User: An arginine on a helix of my target sits amid the residues an antibody Fv is modelled to cover. The target is an XRE-family helix-turn-helix transcriptional regulator from Treponema, possibly just one domain of it.

Target sequence: MSDFWRRVDEELEYLGKNRTYLANKCEFSLTNFNLGIKRGSIPSADTAVKIAAVLGVSVEYLVNGTDNANSSKNHEEEQNQLRLYRKHSEIIKKCEELSSEKEKLLVDFLDKFSKC

Starting Fv: VH: EVQLQESGPSLVKPSQTLSLTCSVTGDSDDADDLSWIRKFPGNKLEYMGYIYDYDYVFYHPSLKSRISITRDTSKNQHYLQLSSVTTEDTATYYCANEDLAYWGEGTLVTVSA VL: DIVLTQSPATLSVTPGDSVSLSCRASQSVENFLHWYQQKSHESPRLLIKYTSELVSGIPSRFSGSGSGTDFTLSINSVETEDFGMYFCQQNYNIPHTFGGGTKLEIK

A model of the two together, with the target as the first chain:
């Protein structure tokens, strides 16, 4: 099994999507796409770019498991913030439904819960 | 041509484990990735979960504590287990391919004392 | 979970009538909305995928339209073999979900 495809599935799960979504967005046939995954090989560079773009991550991350971008610390922090947002998006969406008062109560609850 | 066929007991007692097999016939590699769906009395359909390559599984959150989806690719069979069943689990159970284009015939499972 | 609401629950028509079935999503599913037919004692049959793509072998009297949250399945000149249940289904977000169905029955 390729670590590339494992990371693809993990990113899809964070987005609340599956491979059918990815194949559609990349304009791949689902059958041919799944055969490529079954073989476990890393796809061509142009295919990897399409996949990474849909997932909102770098090709480097999908290939290597770490985002060692040549960019500044600001880029690394932005990528981490995007991953955290994607990981917790349901909670964030529900918080947008709360008044400021209710949101403060929720934060207090979480702080006390985490210290139990 | 790919054919899917569910099999297993048609009657299960409450608190037991419901166990079903989906047999894949025909020469198709596309049948390695399958989904399970059930239809309740009253025509409500529920997508239960799926299994992909590397035994990657997804389970509907409401079933996550009770469901197991597995496969044996050497036998072209997929398995569904649902533990601690109640009468609310009475339904027709289907297996289907990944994009739900091909469905098995379905098997009615009744949960009754 | 994305809720799909189908209307009407039952539609009684005479063969030859043209009909439209509605499916509304609780949030956008883009074009990831699919239509199934299920007749008594049969498995669901895929009719339309991705909102408007007619599946090979399905009669051309079936068509689909819509986007985002509002979708329509249209049957031009209903035939006797068309009576049964119709379900919409979304595969935009997991868990994938189905609508409650519309029963198309003879008047």
């Amino acid at each position: 099994m390729s670590d590339f495809w494992r990371r693809v599935d993990e990113e899809l799960e964070y987005l609340g999507k599956n491979r059918t979504y990815l194949a559609n967005k990349c304009e791949f046939s689902l059958t041919n796409f799944n055969l490529g995954i079954k073989r476990g090989s890393i796809p061509s560079a142009d295919t990897a770019v399409k996949i990474a773009a849909v997932l909102g991550v770098s090709v480097e991350y999908l290939v290597n498991g770490t985002d060692n971008a040549n960019s500044s610390k600001n880029h690394e922090e932005e990528q981490n913030q995007l991953r955290l947002y994607r990981k917790h998006s349901e909670i964030i969406k529900k918080c947008e439904e709360l008044s400021s008062e209710k949101e403060k109560l929720l934060v207090d609850f979480l702080d006390k819960f985490s210290k139990c | 041509e790919v054919q899917l066929q569910e099999s297993g007991p048609s009657l299960v007692k409450p608190s037991q484990t419901l166990s079903l097999t989906c047999s894949v016939t025909g020469d198709s590699d596309d049948a390695d990735d399958l989904s399970w769906i059930r239809k309740f009395p009253g025509n409500k359909l529920e997508y239960m979960g799926y299994i992909y390559d590397y035994d990657y599984v997804f389970y509907h959150p409401s079933l996550k504590s009770r469901i197991s989806i597995t496969r044996d690719t050497s036998k072209n069979q997929h398995y569904l287990q649902l533990s601690s069943v109640t009468t609310e689990d009475t339904a027709t159970y289907y297996c289907a391919n990944e994009d739900l284009a091909y469905w098995g015939e379905g098997t009615l499972v009744t949960v009754s004392a | 979970d994305i809720v799909l609401t189908q209307s009407p629950a039952t539609l009684s028509v005479t063969p030859g009538d043209s009909v439209s079935l509605s499916c509304r999503a609780s949030q956008s599913v883009e074009n990831f909305l699919h239509w199934y037919q299920q007749k008594s004692h049969e498995s669901p049959r895929l009719l339309i995928k991705y909102t408007s793509e007619l599946v090979s072998g399905i009669p051309s009297r079936f068509s689909g339209s819509g986007s985002g949250t509002d979708f329509t399945l249209s049957i031009n000149s209903v035939e006797t073999e068309d009576f049964g249940m119709y379900f919409c289904q979304q595969n935009y977000n997991i868990p994938h979900t189905f609508g409650g169905g519309t029963k198309l029955e003879i008047k």

Numbering is sequential along each chain. How does the Fv sit?

Expert: Every structure here is computed, and every effect comes from scoring a predicted interface, with nothing measured. VH CDR-H2 meets that arginine, target Arg19, along with Ile37 and Lys38. CDR-H3 reaches Thr20, Leu30 and Asn34. VL covers the Gly16 to Asn18 loop and the helical residues Tyr21, Asn24 and Lys25.

User: True or false: as a first step, VH Tyr52→Ile with VH Tyr56→Ile would favor binding.

Expert: True, by prediction, and this becomes the incumbent, the best design so far. In CDR-H2, Ile52 keeps the contact with target Arg19 but gives up a hydrogen bond to Asn18. Ile56 touches Met1, where the tyrosine lay against Asp9 and bonded to Glu13. VL Ile94 also gains Lys17 and Asn18, so smaller side chains may let the Fv settle differently.

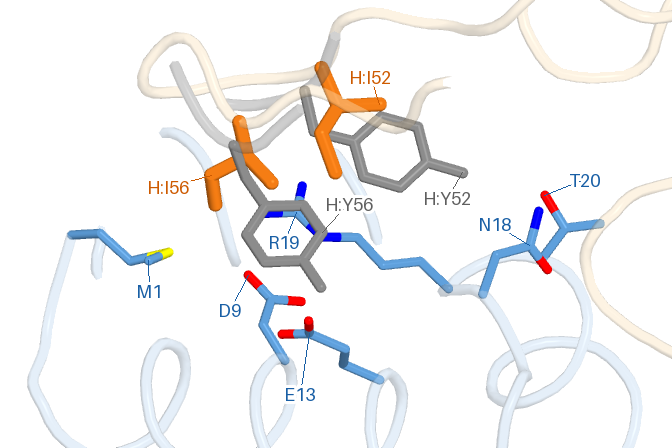
VH Tyr52→Ile and Tyr56→Ile near target Met1, Asn18 and Arg19, with old side chains gray, new ones orange and target residues blue. In every panel, a dashed line is a polar contact in that particular model; some don't hold up in repeat predictions, and the text doesn't count them.

User: Evaluate the effect of VH Tyr54→Leu with VL Tyr92→Asp on affinity.

Expert: Predicted affinity drops sharply, and the incumbent stays. VH Tyr54 had touched target Met1 and hydrogen-bonded to the backbone of Ile37 and Lys38, while VL Tyr92, in CDR-L3, rested against Lys17 and Tyr21. The variant cannot be placed reliably, so I can only infer that losing one or both rings matters.

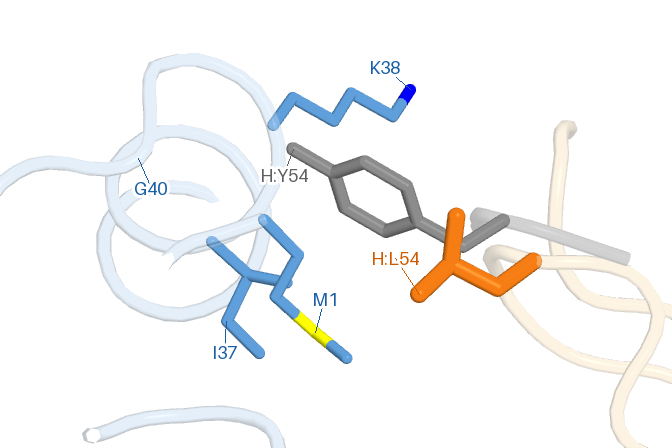
VH Tyr54→Leu beside target Met1, Ile37 and Lys38.

User: Where does VH Ile52→Val with VH Asp53→Thr land relative to the incumbent?

Expert: Above it in predicted binding, so both substitutions carry forward. Val52 still touches target Arg19. Asp53, whose starting salt bridge to Arg19 is already absent in the incumbent, only leaned on Lys38. Thr53 keeps that contact and adds a backbone hydrogen bond with Arg19. Compact side chains seem to suit this spot, though neither earns the credit alone.

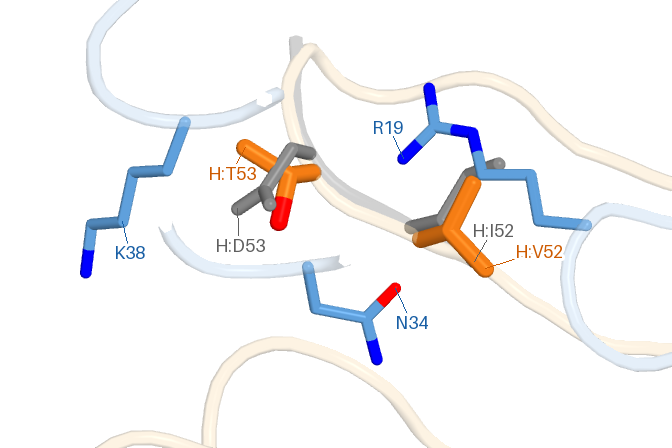
VH Ile52→Val and Asp53→Thr with target Arg19, Asn34 and Lys38.

User: True or false: VH Thr53→Glu with VL Tyr50→Leu would favor binding.

Expert: False; the pair is predicted to disfavor it strongly and is dropped. Glu53 reaches target Ile37 and Lys38 but loses the Arg19 hydrogen bond, and forms no salt bridge despite the positive charges nearby. Leu50, in CDR-L2, still meets Asn24, though without a flat ring to offer the amide.

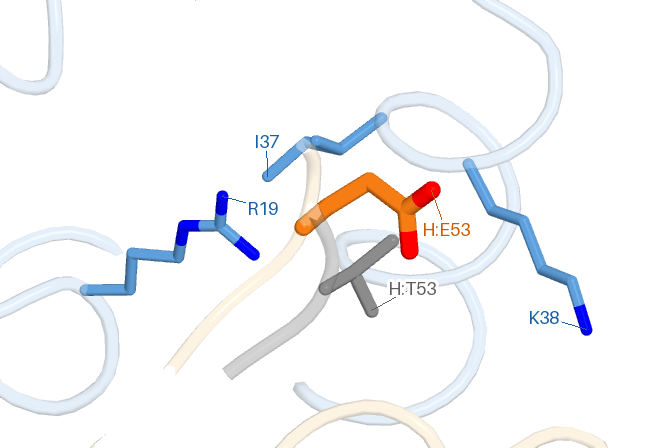
VH Thr53→Glu among target Arg19, Ile37 and Lys38.

User: What do VH Thr53→Trp and VH Tyr54→Trp do to affinity?

Expert: Computed affinity falls steeply, so the incumbent holds. Trp53 keeps target Lys38 without the Arg19 bond. Trp54 spreads over Ser2, Trp5, Arg6 and Ile37, giving up the hydrogen bond to the Lys38 backbone. VH Asp33 gains a salt bridge to Arg19, but VH Glu98 loses its bonds to Thr20 and Asn34. Two adjacent indoles probably push the interface out of register.

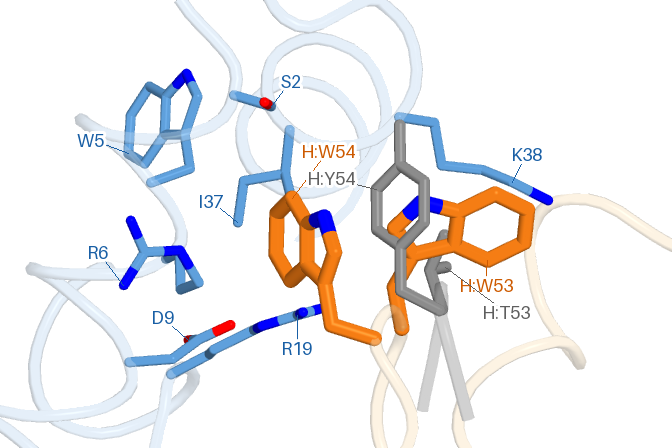
VH Thr53→Trp and Tyr54→Trp near target Trp5, Arg19, Ile37 and Lys38.

User: Where does the VL Ile94→Leu, VL His96→Gly variant land?

Expert: About on par in predicted binding, and the incumbent is kept. Leu94 reproduces the isoleucine's contacts with target Gly16, Lys17 and Asn18, including the main-chain hydrogen bond to Gly16, which needs no particular side-chain group. His96 only grazed Asn18, so glycine has little to lose there.

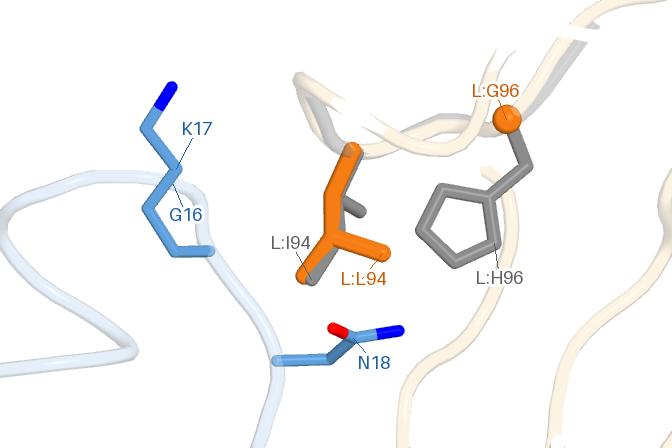
VL Ile94→Leu and His96→Gly along target Gly16, Lys17 and Asn18.

User: True or false: VH Glu98→Thr with VL Phe32→Gln would favor binding.

Expert: False; predicted binding is far weaker, and neither is kept. Glu98, in CDR-H3, had hydrogen-bonded to target Thr20 and Asn34 and touched Leu30. Phe32, in CDR-L1, lay across Tyr21, Asn24 and Lys25. No trustworthy complex emerges, but threonine plausibly lacks the reach and glutamine the aromatic face.

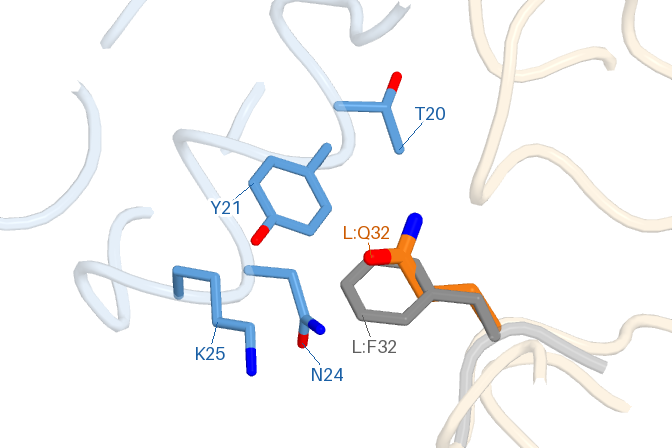
VL Phe32→Gln facing target Tyr21, Asn24 and Lys25.

User: Evaluate VH Thr53→Asp together with VL His96→Asn.

Expert: Expected affinity decreases greatly, leaving the incumbent in place. Thr53 had engaged target Arg19 and Lys38, and His96 just brushed Asn18, but the variant's placement is too uncertain to read. Earlier designs accommodated Asp53, and His96 was lightly engaged, so the contacts don't explain a loss this large.

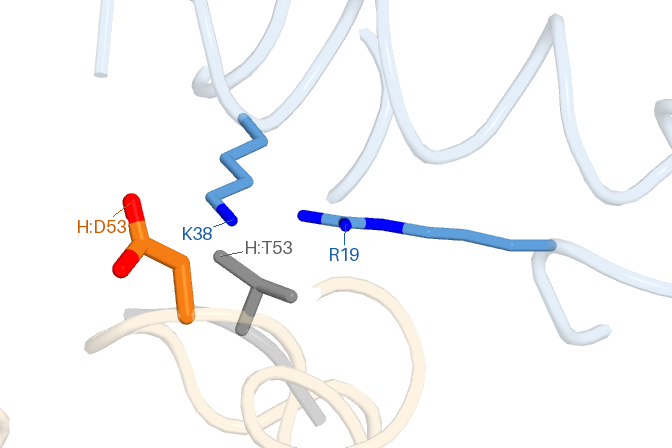
VH Thr53→Asp beside target Arg19 and Lys38.

User: Where does VH Asp33→Asn with VL Asn93→Leu land?

Expert: Above the incumbent in predicted binding, and it takes over. Position 33, in CDR-H1, sheds a charge and still only skims target Asn34. Leu93 trades a hydrogen bond to Lys17 for contact with Gly16, and VH Tyr50 regains Asn18. Glycine leaves backbone exposed for a nonpolar side chain to cover, which may help, though either substitution could be responsible.

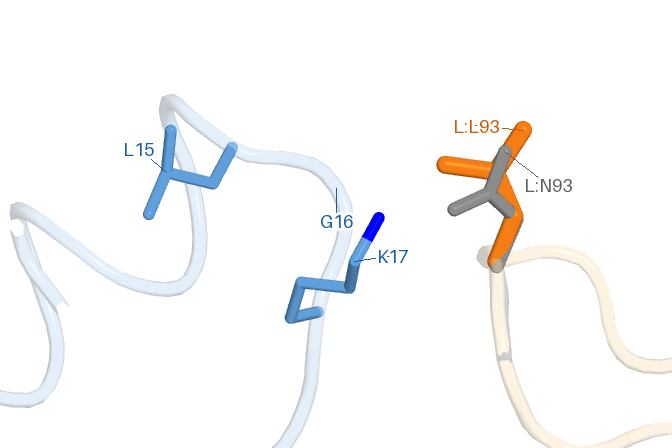
VL Asn93→Leu next to target Leu15, Gly16 and Lys17.

User: True or false: VL Tyr92→Val with VL Ile94→Tyr would favor binding.

Expert: False; it is predicted to disfavor binding heavily and is set aside. Val92 still touches target Tyr21, and a backbone hydrogen bond replaces the ring's contact with Lys17. Tyr94 keeps the isoleucine's loop contacts. Across the interface, however, VH Val52 and Thr53 lose Arg19, and Thr53 loses Lys38, suggesting that reshaping CDR-L3 shifts the whole Fv.

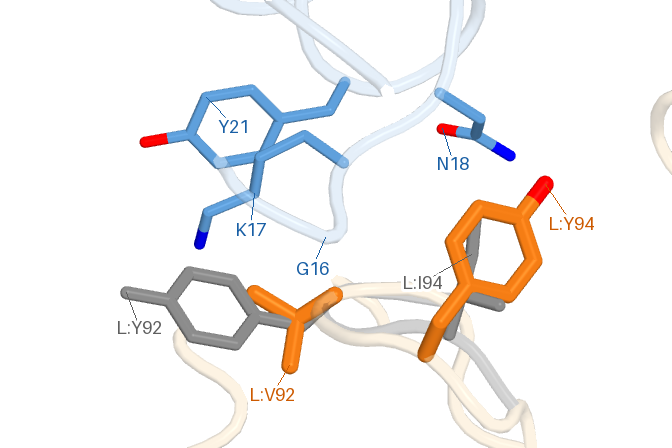
VL Tyr92→Val and Ile94→Tyr with target Gly16, Lys17, Asn18 and Tyr21.

User: How do VH Asp99→Glu and VL Phe32→Trp affect affinity?

Expert: Modelled affinity decreases, so the incumbent remains. Glu99 touches target Leu30 just as aspartate did. Trp32 holds Tyr21 and Asn24 but loses Lys25, so the larger ring may fit this helix face less well.

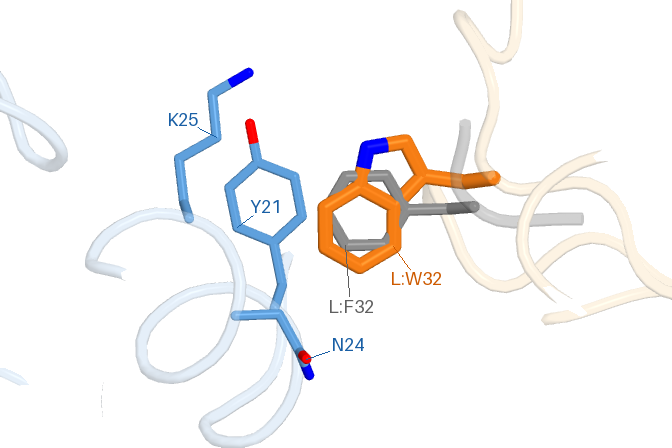
VL Phe32→Trp against target Tyr21, Asn24 and Lys25.

User: Where does VH Val52→Phe with VL Leu93→Phe land?

Expert: Far below the incumbent in predicted binding, so it is discarded. Phe52 adds target Asp9 to its Arg19 contact, but its neighbors suffer: VH Tyr50 loses Asn18, Thr53 loses Lys38, and Tyr54 stops resting on Ile37. Phe93 moves from Gly16 to Lys17. Crowding at 52 would fit the earlier gains with smaller residues, though position 93 may contribute.

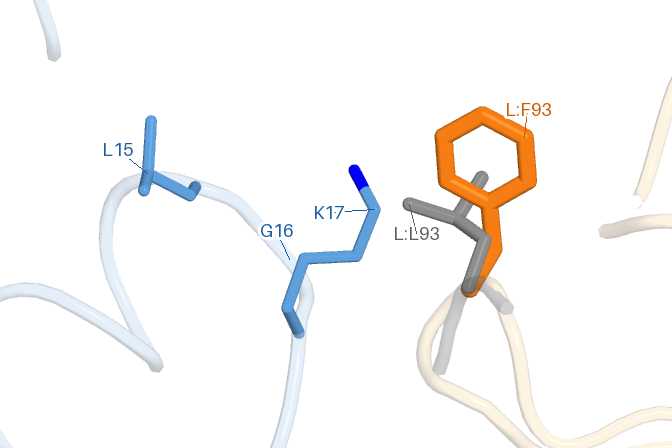
VL Leu93→Phe near target Leu15, Gly16 and Lys17.

User: True or false: VH Tyr54→Gln with VL Ile94→Pro would favor binding.

Expert: False; the prediction is much worse, and the incumbent stands. Gln54 gives up target Met1, Ile37 and Lys38 and only grazes Asp9 and Arg19. Pro94 hardly reaches Gly16 and loses the main-chain hydrogen bond, consistent with proline having no amide hydrogen to donate. Both ends of the interface lose an anchor.

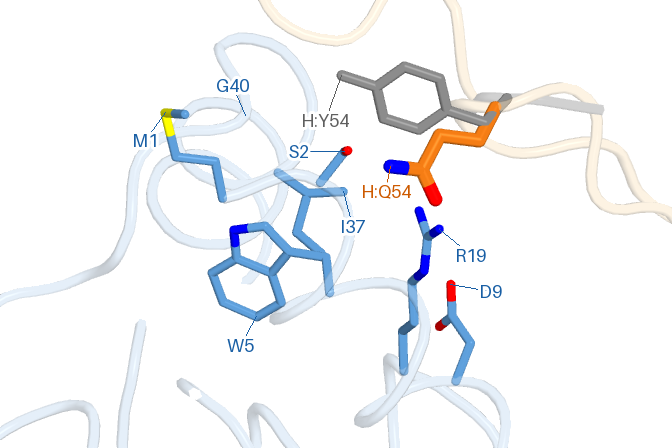
VH Tyr54→Gln among target Met1, Asp9, Arg19 and Ile37.

User: Evaluate the effect of VL Asn31→Gln with VL Phe32→Pro.

Expert: Predicted affinity plunges, and neither carries forward. Asn31 made only glancing contact with target Asn24, whereas Phe32 covered Tyr21, Asn24 and Lys25. The variant has no dependable bound arrangement. I suspect proline, which removes the aromatic surface and constrains the CDR-L1 backbone.

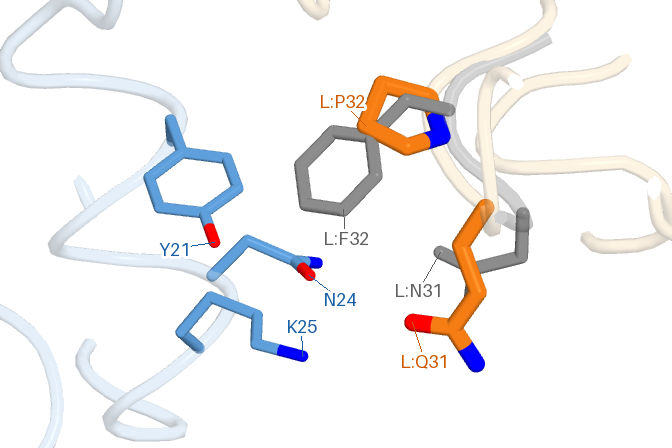
VL Asn31→Gln and Phe32→Pro, laid onto the earlier design's pose, by target Tyr21, Asn24 and Lys25.

User: Where does VH Tyr54→Lys with VL Tyr50→Leu land?

Expert: Far below in computed binding, so the incumbent is unchanged. Lys54 keeps none of the tyrosine's hold on target Met1, Ile37 and Lys38, and VH Thr53 loses Arg19 and Lys38. A flexible cation is probably unwelcome near those basic residues. VL Leu50 again touches Asn24, and its share of the loss is unclear.

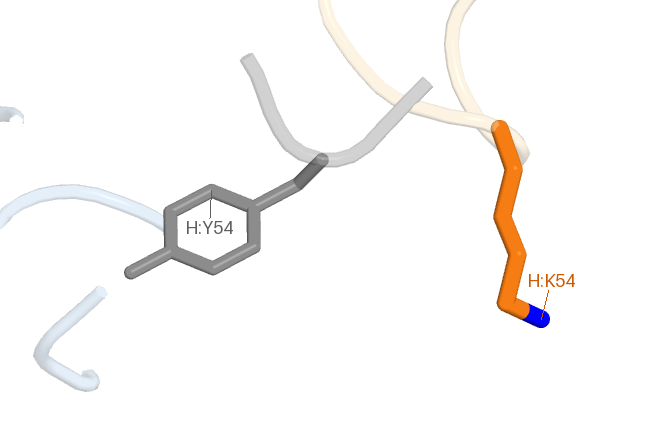
VH Tyr54→Lys, with the old binder laid onto the new pose and no target residue close enough to draw.

User: True or false: VL Phe32→Tyr with VL Tyr50→Phe would favor binding.

Expert: False; it is predicted to disfavor binding and is not adopted. Tyr32 keeps target Tyr21 and Asn24 and adds a hydrogen bond to Asn24 but, like tryptophan, loses Lys25. Phe50 still contacts Asn24. The new bond apparently fails to repay the lost packing or the hydroxyl removed at 50.

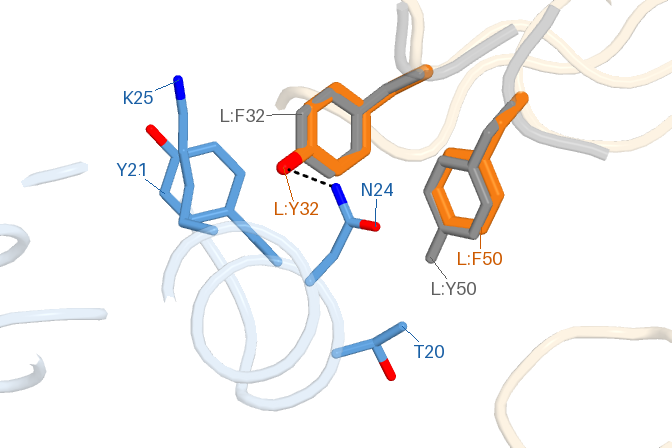
VL Phe32→Tyr and Tyr50→Phe around target Tyr21, Asn24 and Lys25.

User: Which design is best overall?

Expert: The one carrying VH Asp33→Asn, Tyr52→Val, Asp53→Thr and Tyr56→Ile, plus VL Asn93→Leu. Its interface is modelled confidently, and its predicted binding is far better than the start's.

Final Fv: VH: EVQLQESGPSLVKPSQTLSLTCSVTGDSDDADNLSWIRKFPGNKLEYMGYIVTYDIVFYHPSLKSRISITRDTSKNQHYLQLSSVTTEDTATYYCANEDLAYWGEGTLVTVSA VL: DIVLTQSPATLSVTPGDSVSLSCRASQSVENFLHWYQQKSHESPRLLIKYTSELVSGIPSRFSGSGSGTDFTLSINSVETEDFGMYFCQQNYLIPHTFGGGTKLEIK

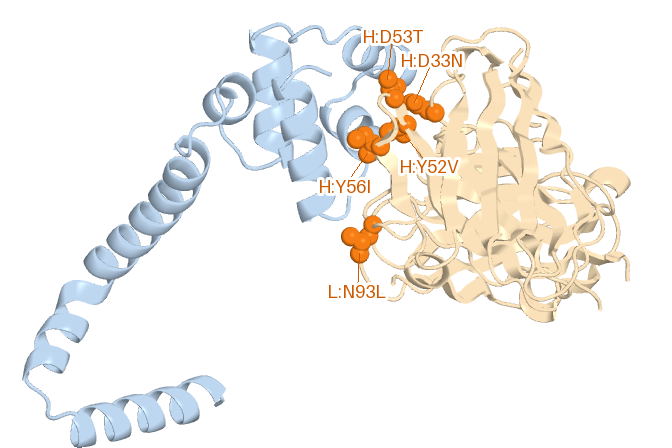
The final complex, target pale blue and binder pale orange, with side chains that differ from the start as orange spheres.

User: What does this target want from a binder?

Expert: The predictions favor compact residues at VH 52 and 53, valine and threonine, against target Arg19, followed by VH Tyr54 bonding to the Ile37 and Lys38 backbone. In VL they favor Phe32 across Tyr21, Asn24 and Lys25, Tyr50 on Asn24, Tyr92 on Lys17 and Tyr21, and aliphatic residues at 93 and 94 along the Gly16 loop, with its main-chain hydrogen bond intact. The best model also retains VH Glu98 bonding to Thr20 and Asn34, and salt bridges from VH Asp32 to Lys38 and VL Glu30 to Lys25.

They disfavor bulky rings at VH 52 and 53, acids at VH 53, proline at VL 94, and every tested replacement of VH Tyr54 or VL Phe32. Because substitutions come in pairs, each single-position preference remains an inference.